The target is an acyl carrier protein from Pseudomonas.

Target sequence: MNLAPNFPEDLAMQQLLQLLHEEIGLPEHKTLRLETAINLDLDCDGAEANQLMEALEQGFAVDLNDYDAYRYFQPPVFDVFLKNRAKGRGDKLPLTIGMLYLAIKAQRWDTQTLENL

Starting antibody Fv, with heavy (HC) and light (LC) chains each numbered sequentially: VH: EVQLQESGPSLVKPSQTLSLTCSVTGDSVTSRYSSWIRKFPGNKLEYMGYISQSGDTYYHPSLKSRISITRDTSKNQYYLQLNSVTTEDTATYYCARRYGDYWGQGTSVTVSS VL: DIVLTQSPATLSVTPGDSVSLSCRASQSVGFFLHWYQQKSHESPRLLIKYAKTLQSGIPSRFSGSGSGTDFTLSINSVETEDFGMYFCQQVFSSPYTFGGGTKLEIK

Here is the predicted structure of the unmutated complex.
């Protein structure tokens, strides 16, 4: 896998990349960047994201009290029937590799800090 | 729910090619990486390799010279070819999703003259 | 290659006993360790992923602990349906490897 030069080379990043490979898959021939968004660039859906975030909490010991999945992923399929009133709803925010890494290093998810990188 | 089913011969002669098929239902074969795992007599498990969502492959280094994993997305199937088999390739072969969150039923293959 | 050593090779217990199965890695695998159950004539079933995460549909009497090189699968109050083989697997680095298994059998 090809990584942009600014990727951290520590164990935390190595483990994060392995987790992403195992749960959602990483492109083998494209360069990954810290700005690469798992929800927008890597086809991670909300159910898969729940699995990843559980691993962040249990494996990396990240406090997720401030994490709100709706900021990054669409609600469940049944909400499609309400979609007619939601036309023009804004795009979901990127959930980036850099955000996940910094949450691991901080041992907590801080939405304001992570979204203003 | 995801289901995987192996098919292929139960007996292969030494030096021949072992060819197995995995049929996938309940999900696309391209949704996550697709794996082959085998279990030898004596309960030893070996992760043989995978084909990724993009079609790239990973193979166990000891098998790299003689293994091929391919797929047919129109049939929702993926395949194992193992060339130049010996009696040491006698095993139960499983297809699996990813590292093993779903497994097929397994197919027993004996390599014997 | 990362070698996973499971012990004991065989564990004989009476239903209702609580047991611990060990998996030791030859080098650190972080939390990238999975546990599988395989009953006779069945395929392996994922019980616990990433050392501690109990999979949906697996009874709460199963739990996992450890990180790095030493891992434990615990079963509180073994039931008759729990007898069979248990394997650990590391997915920290290629090639992915399995332990040799622990057979859990009725005493």
């Amino acid at each position: 896998m090809n990584l942009a030069p600014n990727f951290p080379e520590d164990l935390a990043m190595q483990q994060l990349l392995q987790l992403l490979h195992e749960e959602i898959g990483l492109p083998e021939h494209k360069t990954l960047r810290l700005e690469t968004a798992i929800n927008l660039d890597l086809d991670c859906d909300g159910a898969e994201a729940n699995q990843l975030m559980e691993a962040l909490e249990q494996g990396f010991a990240v406090d997720l009290n401030d994490y709100d999945a709706y900021r990054y992923f669409q609600p469940p399929v049944f909400d499609v029937f309400l979609k007619n009133r939601a036309k023009g709803r804004g795009d979901k925010l990127p959930l980036t590799i850099g955000m996940l890494y910094l949450a691991i290093k901080a041992q907590r998810w801080d939405t304001q800090t992570l979204e203003n990188l | 729910e995801v289901q995987l089913q192996e098919s292929g011969p139960s007996l292969v002669k030494p030096s021949q090619t072992l060819s197995l098929t995995c049929s996938v239902t309940g999900d696309s074969v391209t949704s996550r990486y697709s794996s082959w795992i085998r279990k030898f007599p004596g309960n030893k498990l070996e992760y043989m390799g995978y084909i990724s969502q993009s079609g790239d492959t990973y193979y166990h280094p000891s098998l790299k010279s003689r293994i091929s994993i391919t797929r047919d997305t129109s049939k929702n199937q993926y395949y194992l070819q193992l060339n130049s088999v010996t009696t040491e390739d006698t095993a139960t072969y499983y297809c699996a999703r990813r590292y093993g969150d779903y497994w097929g039923q397994g197919t027993s293959v004996t390599v014997s003259s | 290659d990362i070698v996973l050593t499971q012990s004991p090779a065989t564990l004989s217990v009476t239903p209702g006993d609580s047991v611990s199965l060990s998996c030791r890695a030859s080098q650190s695998v972080g939390f990238f360790l999975h546990w599988y159950q395989q009953k006779s004539h069945e395929s392996p079933r994922l019980l616990i992923k990433y050392a501690k995460t109990l999979q949906s549909g697996i009874p709460s009497r199963f739990s996992g602990s450890g990180s790095g090189t030493d891992f434990t699968l615990s079963i509180n109050s073994v039931e008759t349906e729990d007898f069979g083989m248990y394997f650990c697997q590391q997915v920290f680095s290629s090639p992915y490897t399995f332990g040799g298994g622990t057979k859990l059998e009725i005493k």

All structures and changes in binding described here are computed predictions, and none has been measured.

## Variant 1: HC 53, LC 53 and LC 91

The first variant combines HC p.Gln53Ser with LC p.Thr53Ile/p.Val91Ser. In the starting design, HC Gln53 grazes target Ile24 and Gly25, LC Thr53 hydrogen-bonds to target Gln58, and the backbone of LC Val91 bonds to target Gln18.

Computed binding goes up, and the variant becomes the baseline. LC Ile53 lies against a helical stretch of the target at Glu54, Ala55 and Gln58. LC Ser91 keeps the backbone bond and adds a hydrogen bond to target Glu22, while HC Ser53 makes no lasting contact. Broader nonpolar contact and a new partner for the carboxylate may outweigh the bonds lost, including that of HC Tyr33 to Glu22, but the credit cannot be divided.

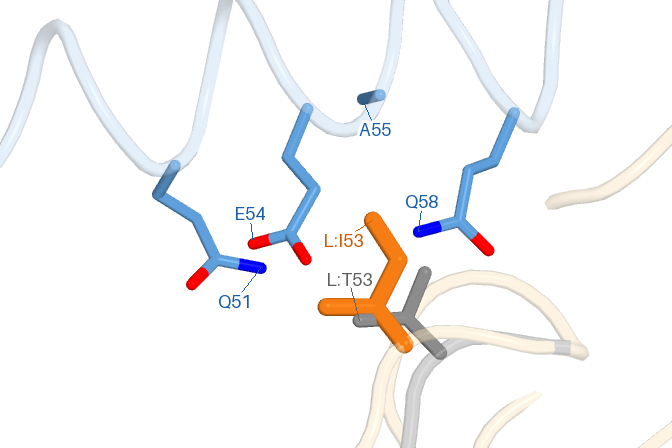
LC p.Thr53Ile beside target Gln51, Glu54, Ala55 and Gln58, with the old side chain gray, the new one orange and target residues blue. Throughout, dashed lines are the polar contacts of just the one model drawn; the text goes by what most predictions agree on, which may be fewer bonds.

## Variant 2: LC 50 and LC 91

LC p.Tyr50Ser/p.Ser91Met changes two residues that hydrogen-bond to target Glu22. LC Tyr50, in CDR-L2, also bonds to target Glu23 and rests against both glutamates, Leu19 and Ala55.

The variant ranks far lower and is discarded. No reliable complex is predicted, so its contacts are unknown. Serine is probably too short to replace the tyrosine ring, and methionine has no hydroxyl to offer Glu22; either could account for the fall.

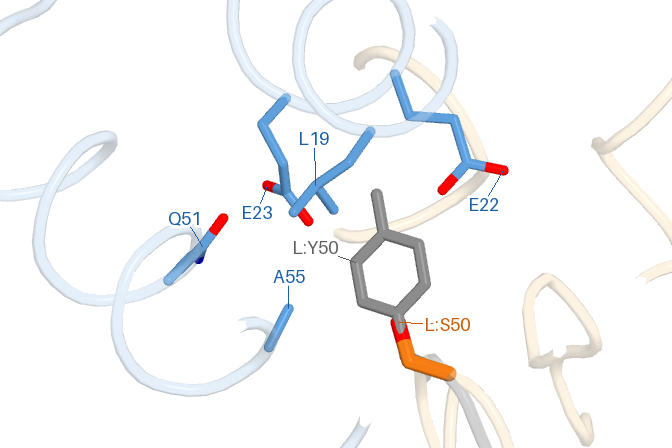
LC p.Tyr50Ser with target Leu19, Glu22, Glu23, Gln51 and Ala55.

## Variant 3: HC 99 and LC 53

Here HC p.Tyr99Leu accompanies the reversion LC p.Ile53Thr. HC Tyr99, in CDR-H3, contacts target His21 and Glu22 and hydrogen-bonds to the histidine, while LC Ile53 covers target Glu54, Ala55 and Gln58.

Computed binding is essentially unchanged, and the baseline stays. HC Leu99 retains the Glu22 contact, and LC Tyr96 now bonds to target His21. LC Thr53 touches Glu54 and recovers its hydrogen bonding to Gln58. Both substitutions may be tolerated, or their effects may cancel.

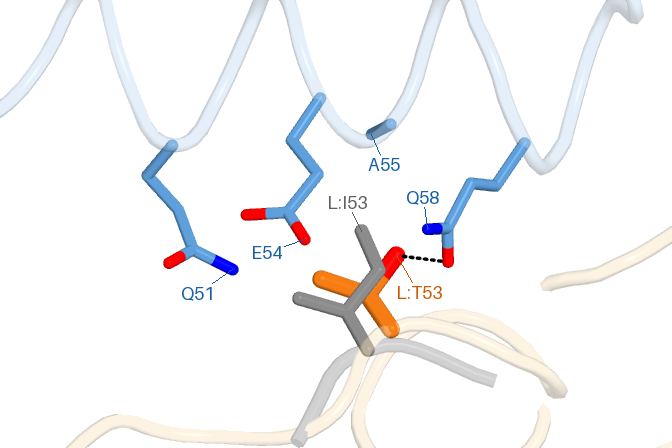
LC p.Ile53Thr with target Gln51, Glu54, Ala55 and Gln58.

## Variant 4: HC 53 and HC 58

HC p.Ser53Gln/p.Tyr58Phe restores the original glutamine and removes a hydroxyl, both in CDR-H2. Neither outgoing residue has a persistent contact with the target.

This variant ranks higher, and both mutations enter the baseline. HC Gln53 only brushes target Ile24 and Gly25, and HC Phe58 makes no steady contact, so direct interactions do not explain the gain. The effect may be indirect: HC Tyr33 regains its bond to target Glu22, LC Lys49 regains its bond to target Gln51, and LC Phe31 reaches target Leu19, although HC Arg32 loses contact with target Ile24 and Asp43.

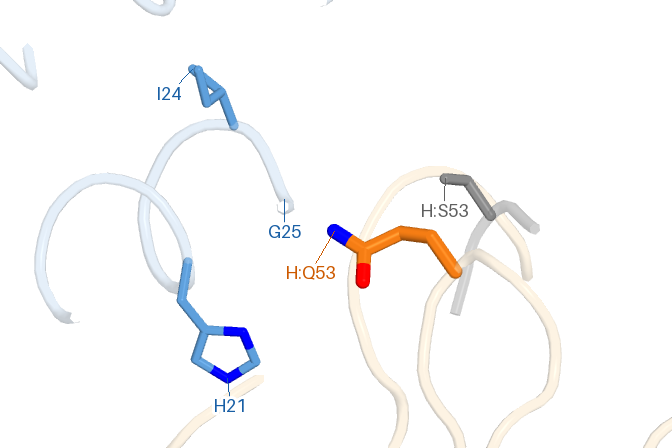
HC p.Ser53Gln with target His21, Ile24 and Gly25.

## Variant 5: HC 33, LC 50 and LC 92

HC p.Tyr33Asn and LC p.Tyr50His/p.Phe92Asn replace three aromatic residues. HC Tyr33 lies against target Glu22 and bonds to it. LC Tyr50 contacts target Leu19, Glu23 and Ala55, bonding to Glu23, and LC Phe92 spans target Leu11, Gln14, Gln15 and Gln18.

Computed binding goes down, so none is kept. HC Asn33 and LC Asn92 scarcely reach target His21 and Gln18, respectively. LC His50 bonds to Glu22 but loses the tyrosine's packing. The smaller polar side chains probably cover too little of the target, though they need not be equally responsible.

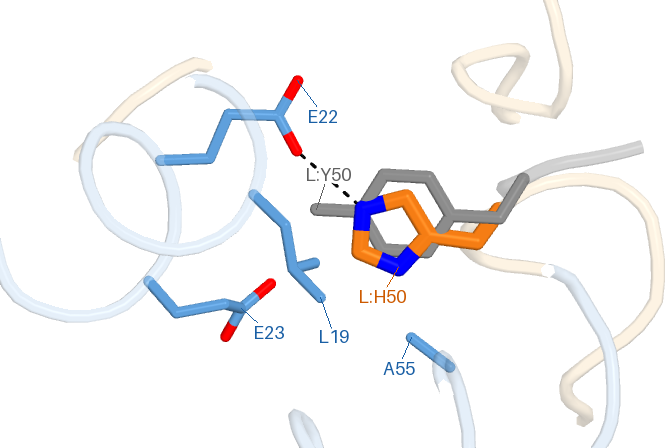
LC p.Tyr50His with target Leu19, Glu22, Glu23 and Ala55.

## Variant 6: HC 50, LC 32 and LC 53

This variant joins HC p.Tyr50Ala to LC p.Phe32Arg/p.Ile53Phe. HC Tyr50 lightly touches target His21, LC Phe32 in CDR-L1 sits on target Gln15, Gln18 and Leu19, and LC Ile53 meets target Glu54 and Gln58.

It ranks far below the baseline and is dropped, with no dependable binding arrangement predicted. Arginine may suit the uncharged patch around Leu19 poorly, but a cavity left by alanine or crowding by the new phenylalanine is also plausible.

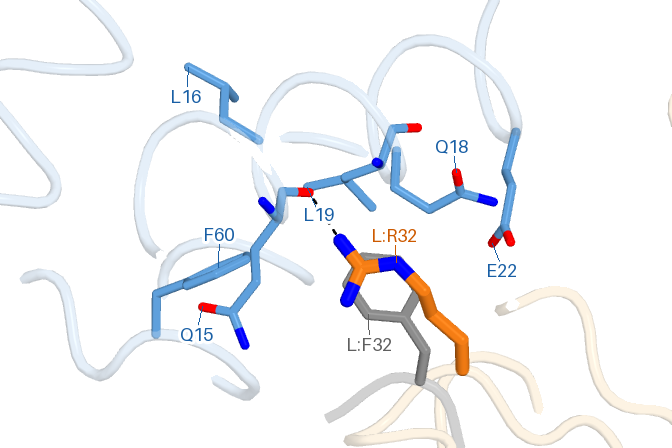
LC p.Phe32Arg with target Gln15, Leu16, Gln18, Leu19, Glu22 and Phe60.

## Variant 7: HC 32 and LC 32

HC p.Arg32Lys is paired with LC p.Phe32Leu. The arginine, in CDR-H1, forms a salt bridge with target Glu48, and the phenylalanine covers target Gln15, Gln18 and Leu19.

The ranking holds about level, leaving the baseline in place. HC Lys32 preserves the salt bridge and bonds to the backbone of target Glu23. LC Leu32 keeps the glutamine contacts but no longer reaches Leu19. Retaining a positive charge at one site and a nonpolar side chain at the other appears sufficient in this setting.

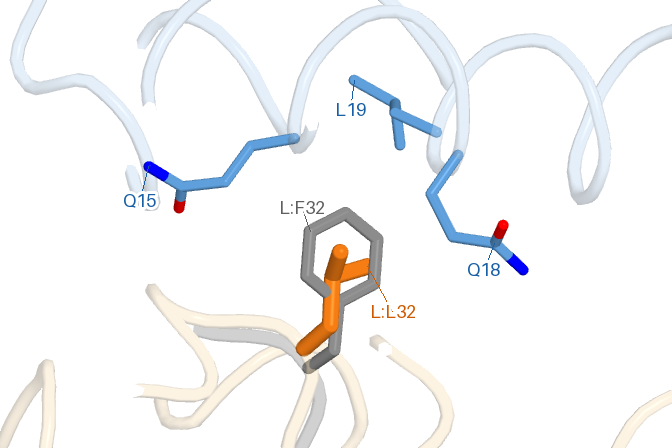
LC p.Phe32Leu with target Gln15, Gln18 and Leu19.

## Variant 8: HC 34, HC 99 and LC 53

HC p.Ser34Ala/p.Tyr99Leu is combined with LC p.Ile53Thr. HC Ser34 has no stable target contact, HC Tyr99 rests on target Glu22, and LC Ile53 on target Glu54 and Gln58.

Computed binding goes down sharply, and the variant is set aside. HC Ala34 stays clear of the target, HC Leu99 still meets Glu22, and LC Thr53 bonds to Gln58. These contacts hardly explain so large a loss. The latter two mutations are neutral together in variant 3, which suggests that HC Ser34 may support its loop, although the baseline has since changed.

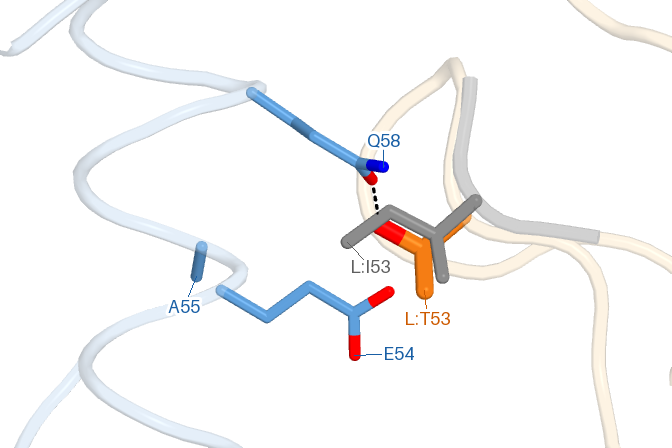
LC p.Ile53Thr with target Glu54, Ala55 and Gln58.

## Variant 9: HC 54, HC 56 and LC 50

The mutations are HC p.Ser54Val/p.Asp56Glu and LC p.Tyr50Met. HC Ser54 grazes Glu28 in a target loop, and HC Asp56 lies against that same residue despite their like charges. LC Tyr50 contacts target Leu19 and Ala55 and bonds to Glu23.

The result ranks far lower and is not retained. The prediction settles on no credible complex. Methionine lacks the tyrosine's ring and hydroxyl, while glutamate preserves the probable repulsion from Glu28, so either chain could be responsible.

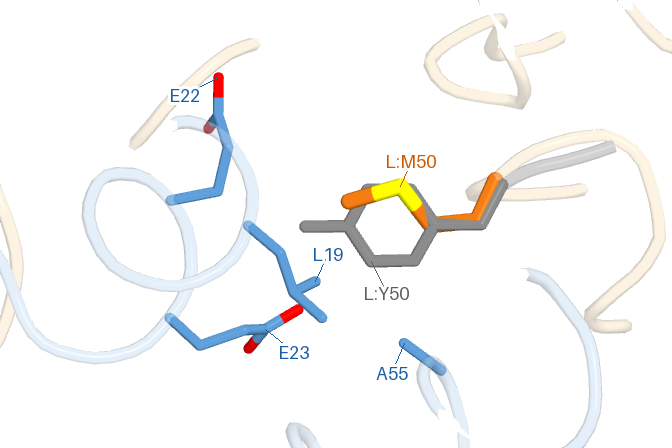
LC p.Tyr50Met with target Leu19, Glu22, Glu23 and Ala55.

## Variant 10: HC 53 and LC 30

HC p.Gln53Ser and LC p.Gly30Glu alter marginal contacts: the glutamine with target Ile24 and Gly25, and the glycine with target Gln15.

Computed binding goes down steeply, and the baseline stands. The complex is too uncertain for contacts to be read. Since HC Ser53 is compatible with a predicted complex in variant 1, LC Glu30 is the likelier cause. It could constrain CDR-L1, and it adds negative charge facing an acidic protein.

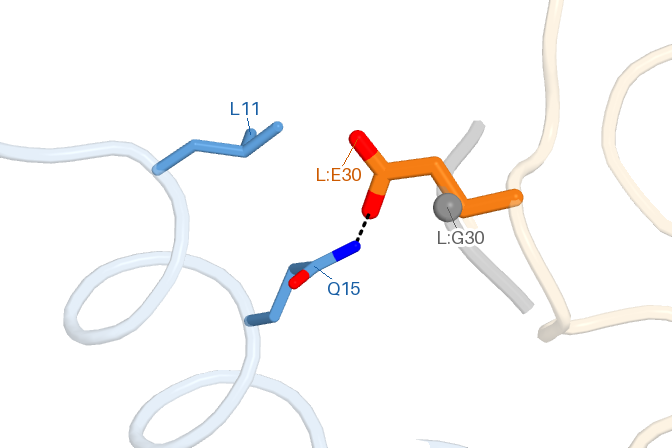
LC p.Gly30Glu with target Leu11 and Gln15.

## Variant 11: HC 99 and LC 92

HC p.Tyr99Leu now comes with LC p.Phe92Ser. The tyrosine rests on target Glu22, and the phenylalanine, in CDR-L3, on target Leu11, Gln14, Gln15 and Gln18.

Computed binding goes up, making this the new baseline. HC Leu99 keeps the Glu22 contact, whereas LC Ser92 only skims Gln18. HC Tyr33 moves its hydrogen bond from Glu22 to target His21. HC Arg32 regains target Ile24 and the backbone of Asp43, while HC Arg98 loses its salt bridge to target Glu23. The smaller side chains may let the antibody settle differently, though neither is tested alone. A large residue at LC 92 appears dispensable, which points toward the other mutations as the source of the loss in variant 5.

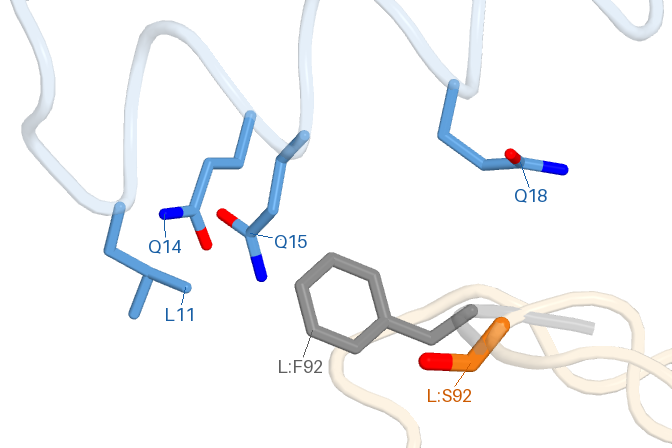
LC p.Phe92Ser with target Leu11, Gln14, Gln15 and Gln18.

## Variant 12: LC 32 and LC 50

LC p.Phe32Tyr/p.Tyr50Phe adds a hydroxyl to one ring and removes it from another. LC Phe32 covers target Gln15, Gln18 and Leu19. LC Tyr50 contacts target Leu19, Glu22, Glu23 and Ala55 and bonds to Glu23.

The pair ranks far lower and is rejected. LC Phe50 keeps the packing but cannot make the hydrogen bond, and LC Tyr32 bonds to the target backbone at Gln15 and Leu19. HC Arg98 also loses its bond to the Glu23 backbone. The hydroxyl at LC 50 may therefore matter, although the added one could also disturb the fit.

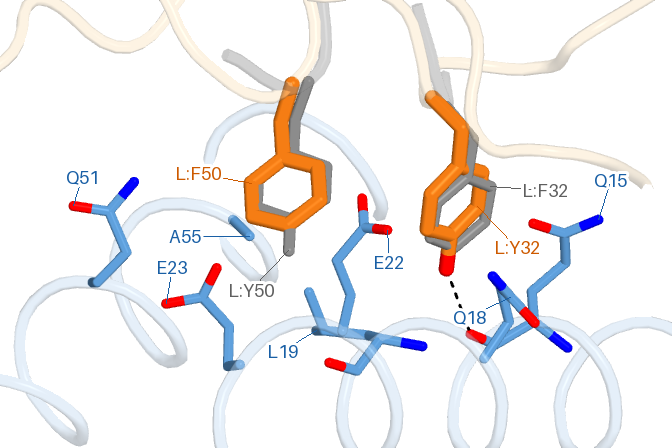
LC p.Phe32Tyr/p.Tyr50Phe with target Gln15, Gln18, Leu19, Glu22, Glu23 and Ala55.

## Variant 13: HC 32, LC 32 and LC 50

HC p.Arg32Lys is combined with LC p.Phe32Leu/p.Tyr50Arg. HC Arg32 engages target Ile24, Asp43 and Glu48. LC Phe32 and Tyr50 both contact target Leu19, the former also reaching Gln15 and Gln18, the latter Glu22, Glu23 and Ala55.

Computed binding goes down by a large margin, and nothing carries forward. LC Arg50 forms salt bridges with Glu22 and Glu23 but leaves Ala55. HC Lys32 keeps only Glu48, and LC Leu32 loses Leu19. The neutral result of variant 7, on an earlier baseline, casts suspicion on Arg50, whose charge may not compensate for the missing ring.

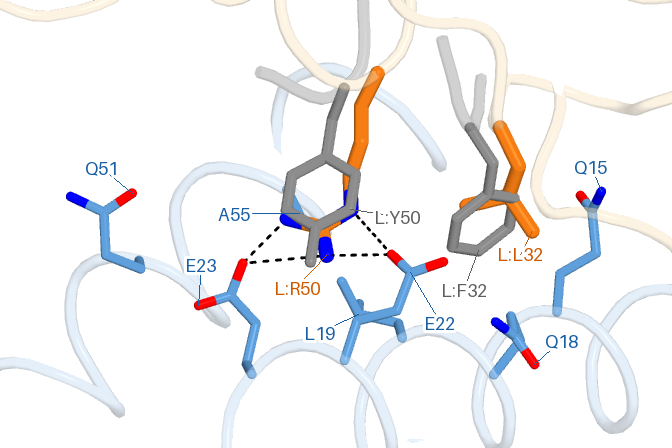
LC p.Phe32Leu/p.Tyr50Arg with target Gln15, Gln18, Leu19, Glu22, Glu23 and Ala55.

## Variant 14: HC 99 and LC 50

HC p.Leu99Arg and LC p.Tyr50Val replace the leucine against target Glu22 and the tyrosine spanning target Leu19, Glu22, Glu23 and Ala55.

This combination ranks much lower, so the baseline is unchanged. HC Arg99 forms salt bridges with both glutamates, but LC Val50 hardly reaches Leu19 and Ala55. LC His34 loses its bond to Glu22, and LC Tyr96 its bond to target His21. Removing water from charged groups is costly, so the new ion pairs may repay little of the lost packing and hydrogen bonding.

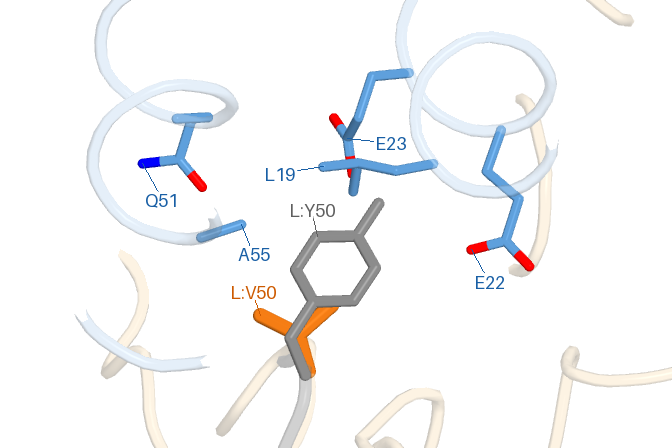
LC p.Tyr50Val with target Leu19, Glu22, Glu23, Gln51 and Ala55.

## Variant 15: LC 50 and LC 52

LC p.Tyr50Arg/p.Lys52Leu lies wholly within CDR-L2. The tyrosine bonds to target Glu23 and contacts Leu19, Glu22 and Ala55, while the lysine just touches target Gln58.

Computed binding goes down, and the mutations are not adopted. LC Leu52 lies against Gln58. LC Arg50 touches Leu19 and pairs with both glutamates, but the Ala55 contact and the bond from LC His34 to Glu22 disappear. As in variant 13, arginine seems an inadequate substitute for the ring.

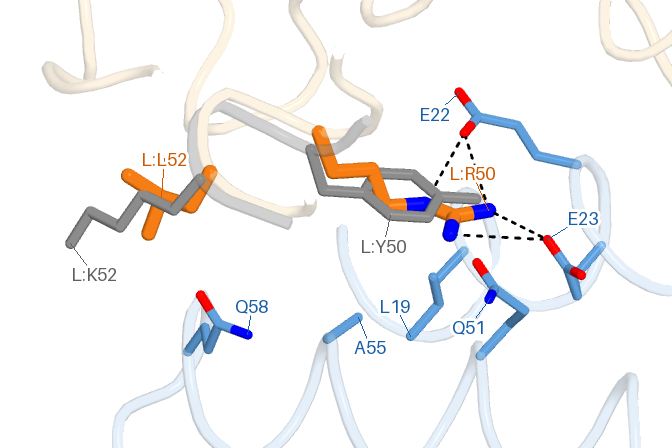
LC p.Tyr50Arg/p.Lys52Leu with target Leu19, Glu22, Glu23, Gln51, Ala55 and Gln58.

## The resulting design and the target's preferences

The best design is variant 11, which carries HC p.Tyr58Phe/p.Tyr99Leu and LC p.Thr53Ile/p.Val91Ser/p.Phe92Ser. It ranks far higher than the starting design, and its interface is predicted with confidence.

Final sequence: VH: EVQLQESGPSLVKPSQTLSLTCSVTGDSVTSRYSSWIRKFPGNKLEYMGYISQSGDTFYHPSLKSRISITRDTSKNQYYLQLNSVTTEDTATYYCARRLGDYWGQGTSVTVSS VL: DIVLTQSPATLSVTPGDSVSLSCRASQSVGFFLHWYQQKSHESPRLLIKYAKILQSGIPSRFSGSGSGTDFTLSINSVETEDFGMYFCQQSSSSPYTFGGGTKLEIK

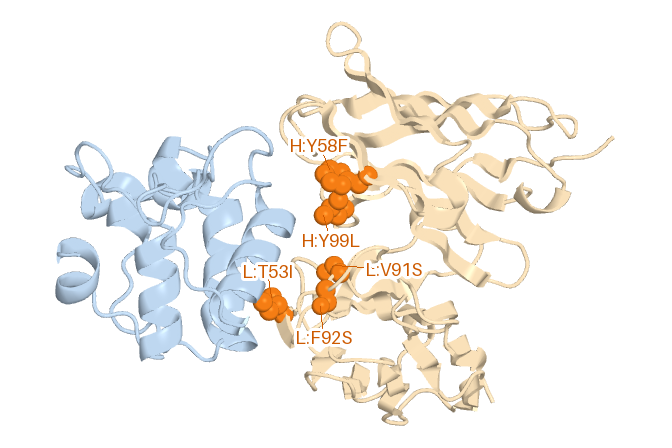
The whole final complex, with the target pale blue, the binder pale orange and side chains that differ from the start as orange spheres.

The predictions favor a binder centered on the target helix running from Gln15 to Ile24. The clearest preference is for tyrosine at LC 50, with its ring against target Leu19, Glu22 and Ala55 and its hydroxyl available to Glu23. Every variant replacing it ranks lower, although each also carries another mutation. Target Glu22 is well served by hydrogen bonds from LC His34 and Ser91, with HC Leu99 alongside. Target His21 takes bonds from HC Tyr33, HC Tyr50 and LC Tyr96.

Around this center, the favored design places a positive side chain at HC 32 against target Glu48, which HC Arg98 also engages. Its nonpolar side chains are LC Phe32 over target Leu19, LC Phe31 on target Gly59 and Phe60, and LC Ile53 along target Glu54, Ala55 and Gln58. LC 92 can be small, and HC Gln53 bonds to the backbone of target Ile24.

The predictions argue against giving up the LC 50 ring for salt bridges to Glu22 and Glu23, however inviting their charge. More tentatively, they favor avoiding arginine or tyrosine at LC 32 and glutamate at LC 30, and leaving HC Ser34 in place even though it has no steady contact with the target.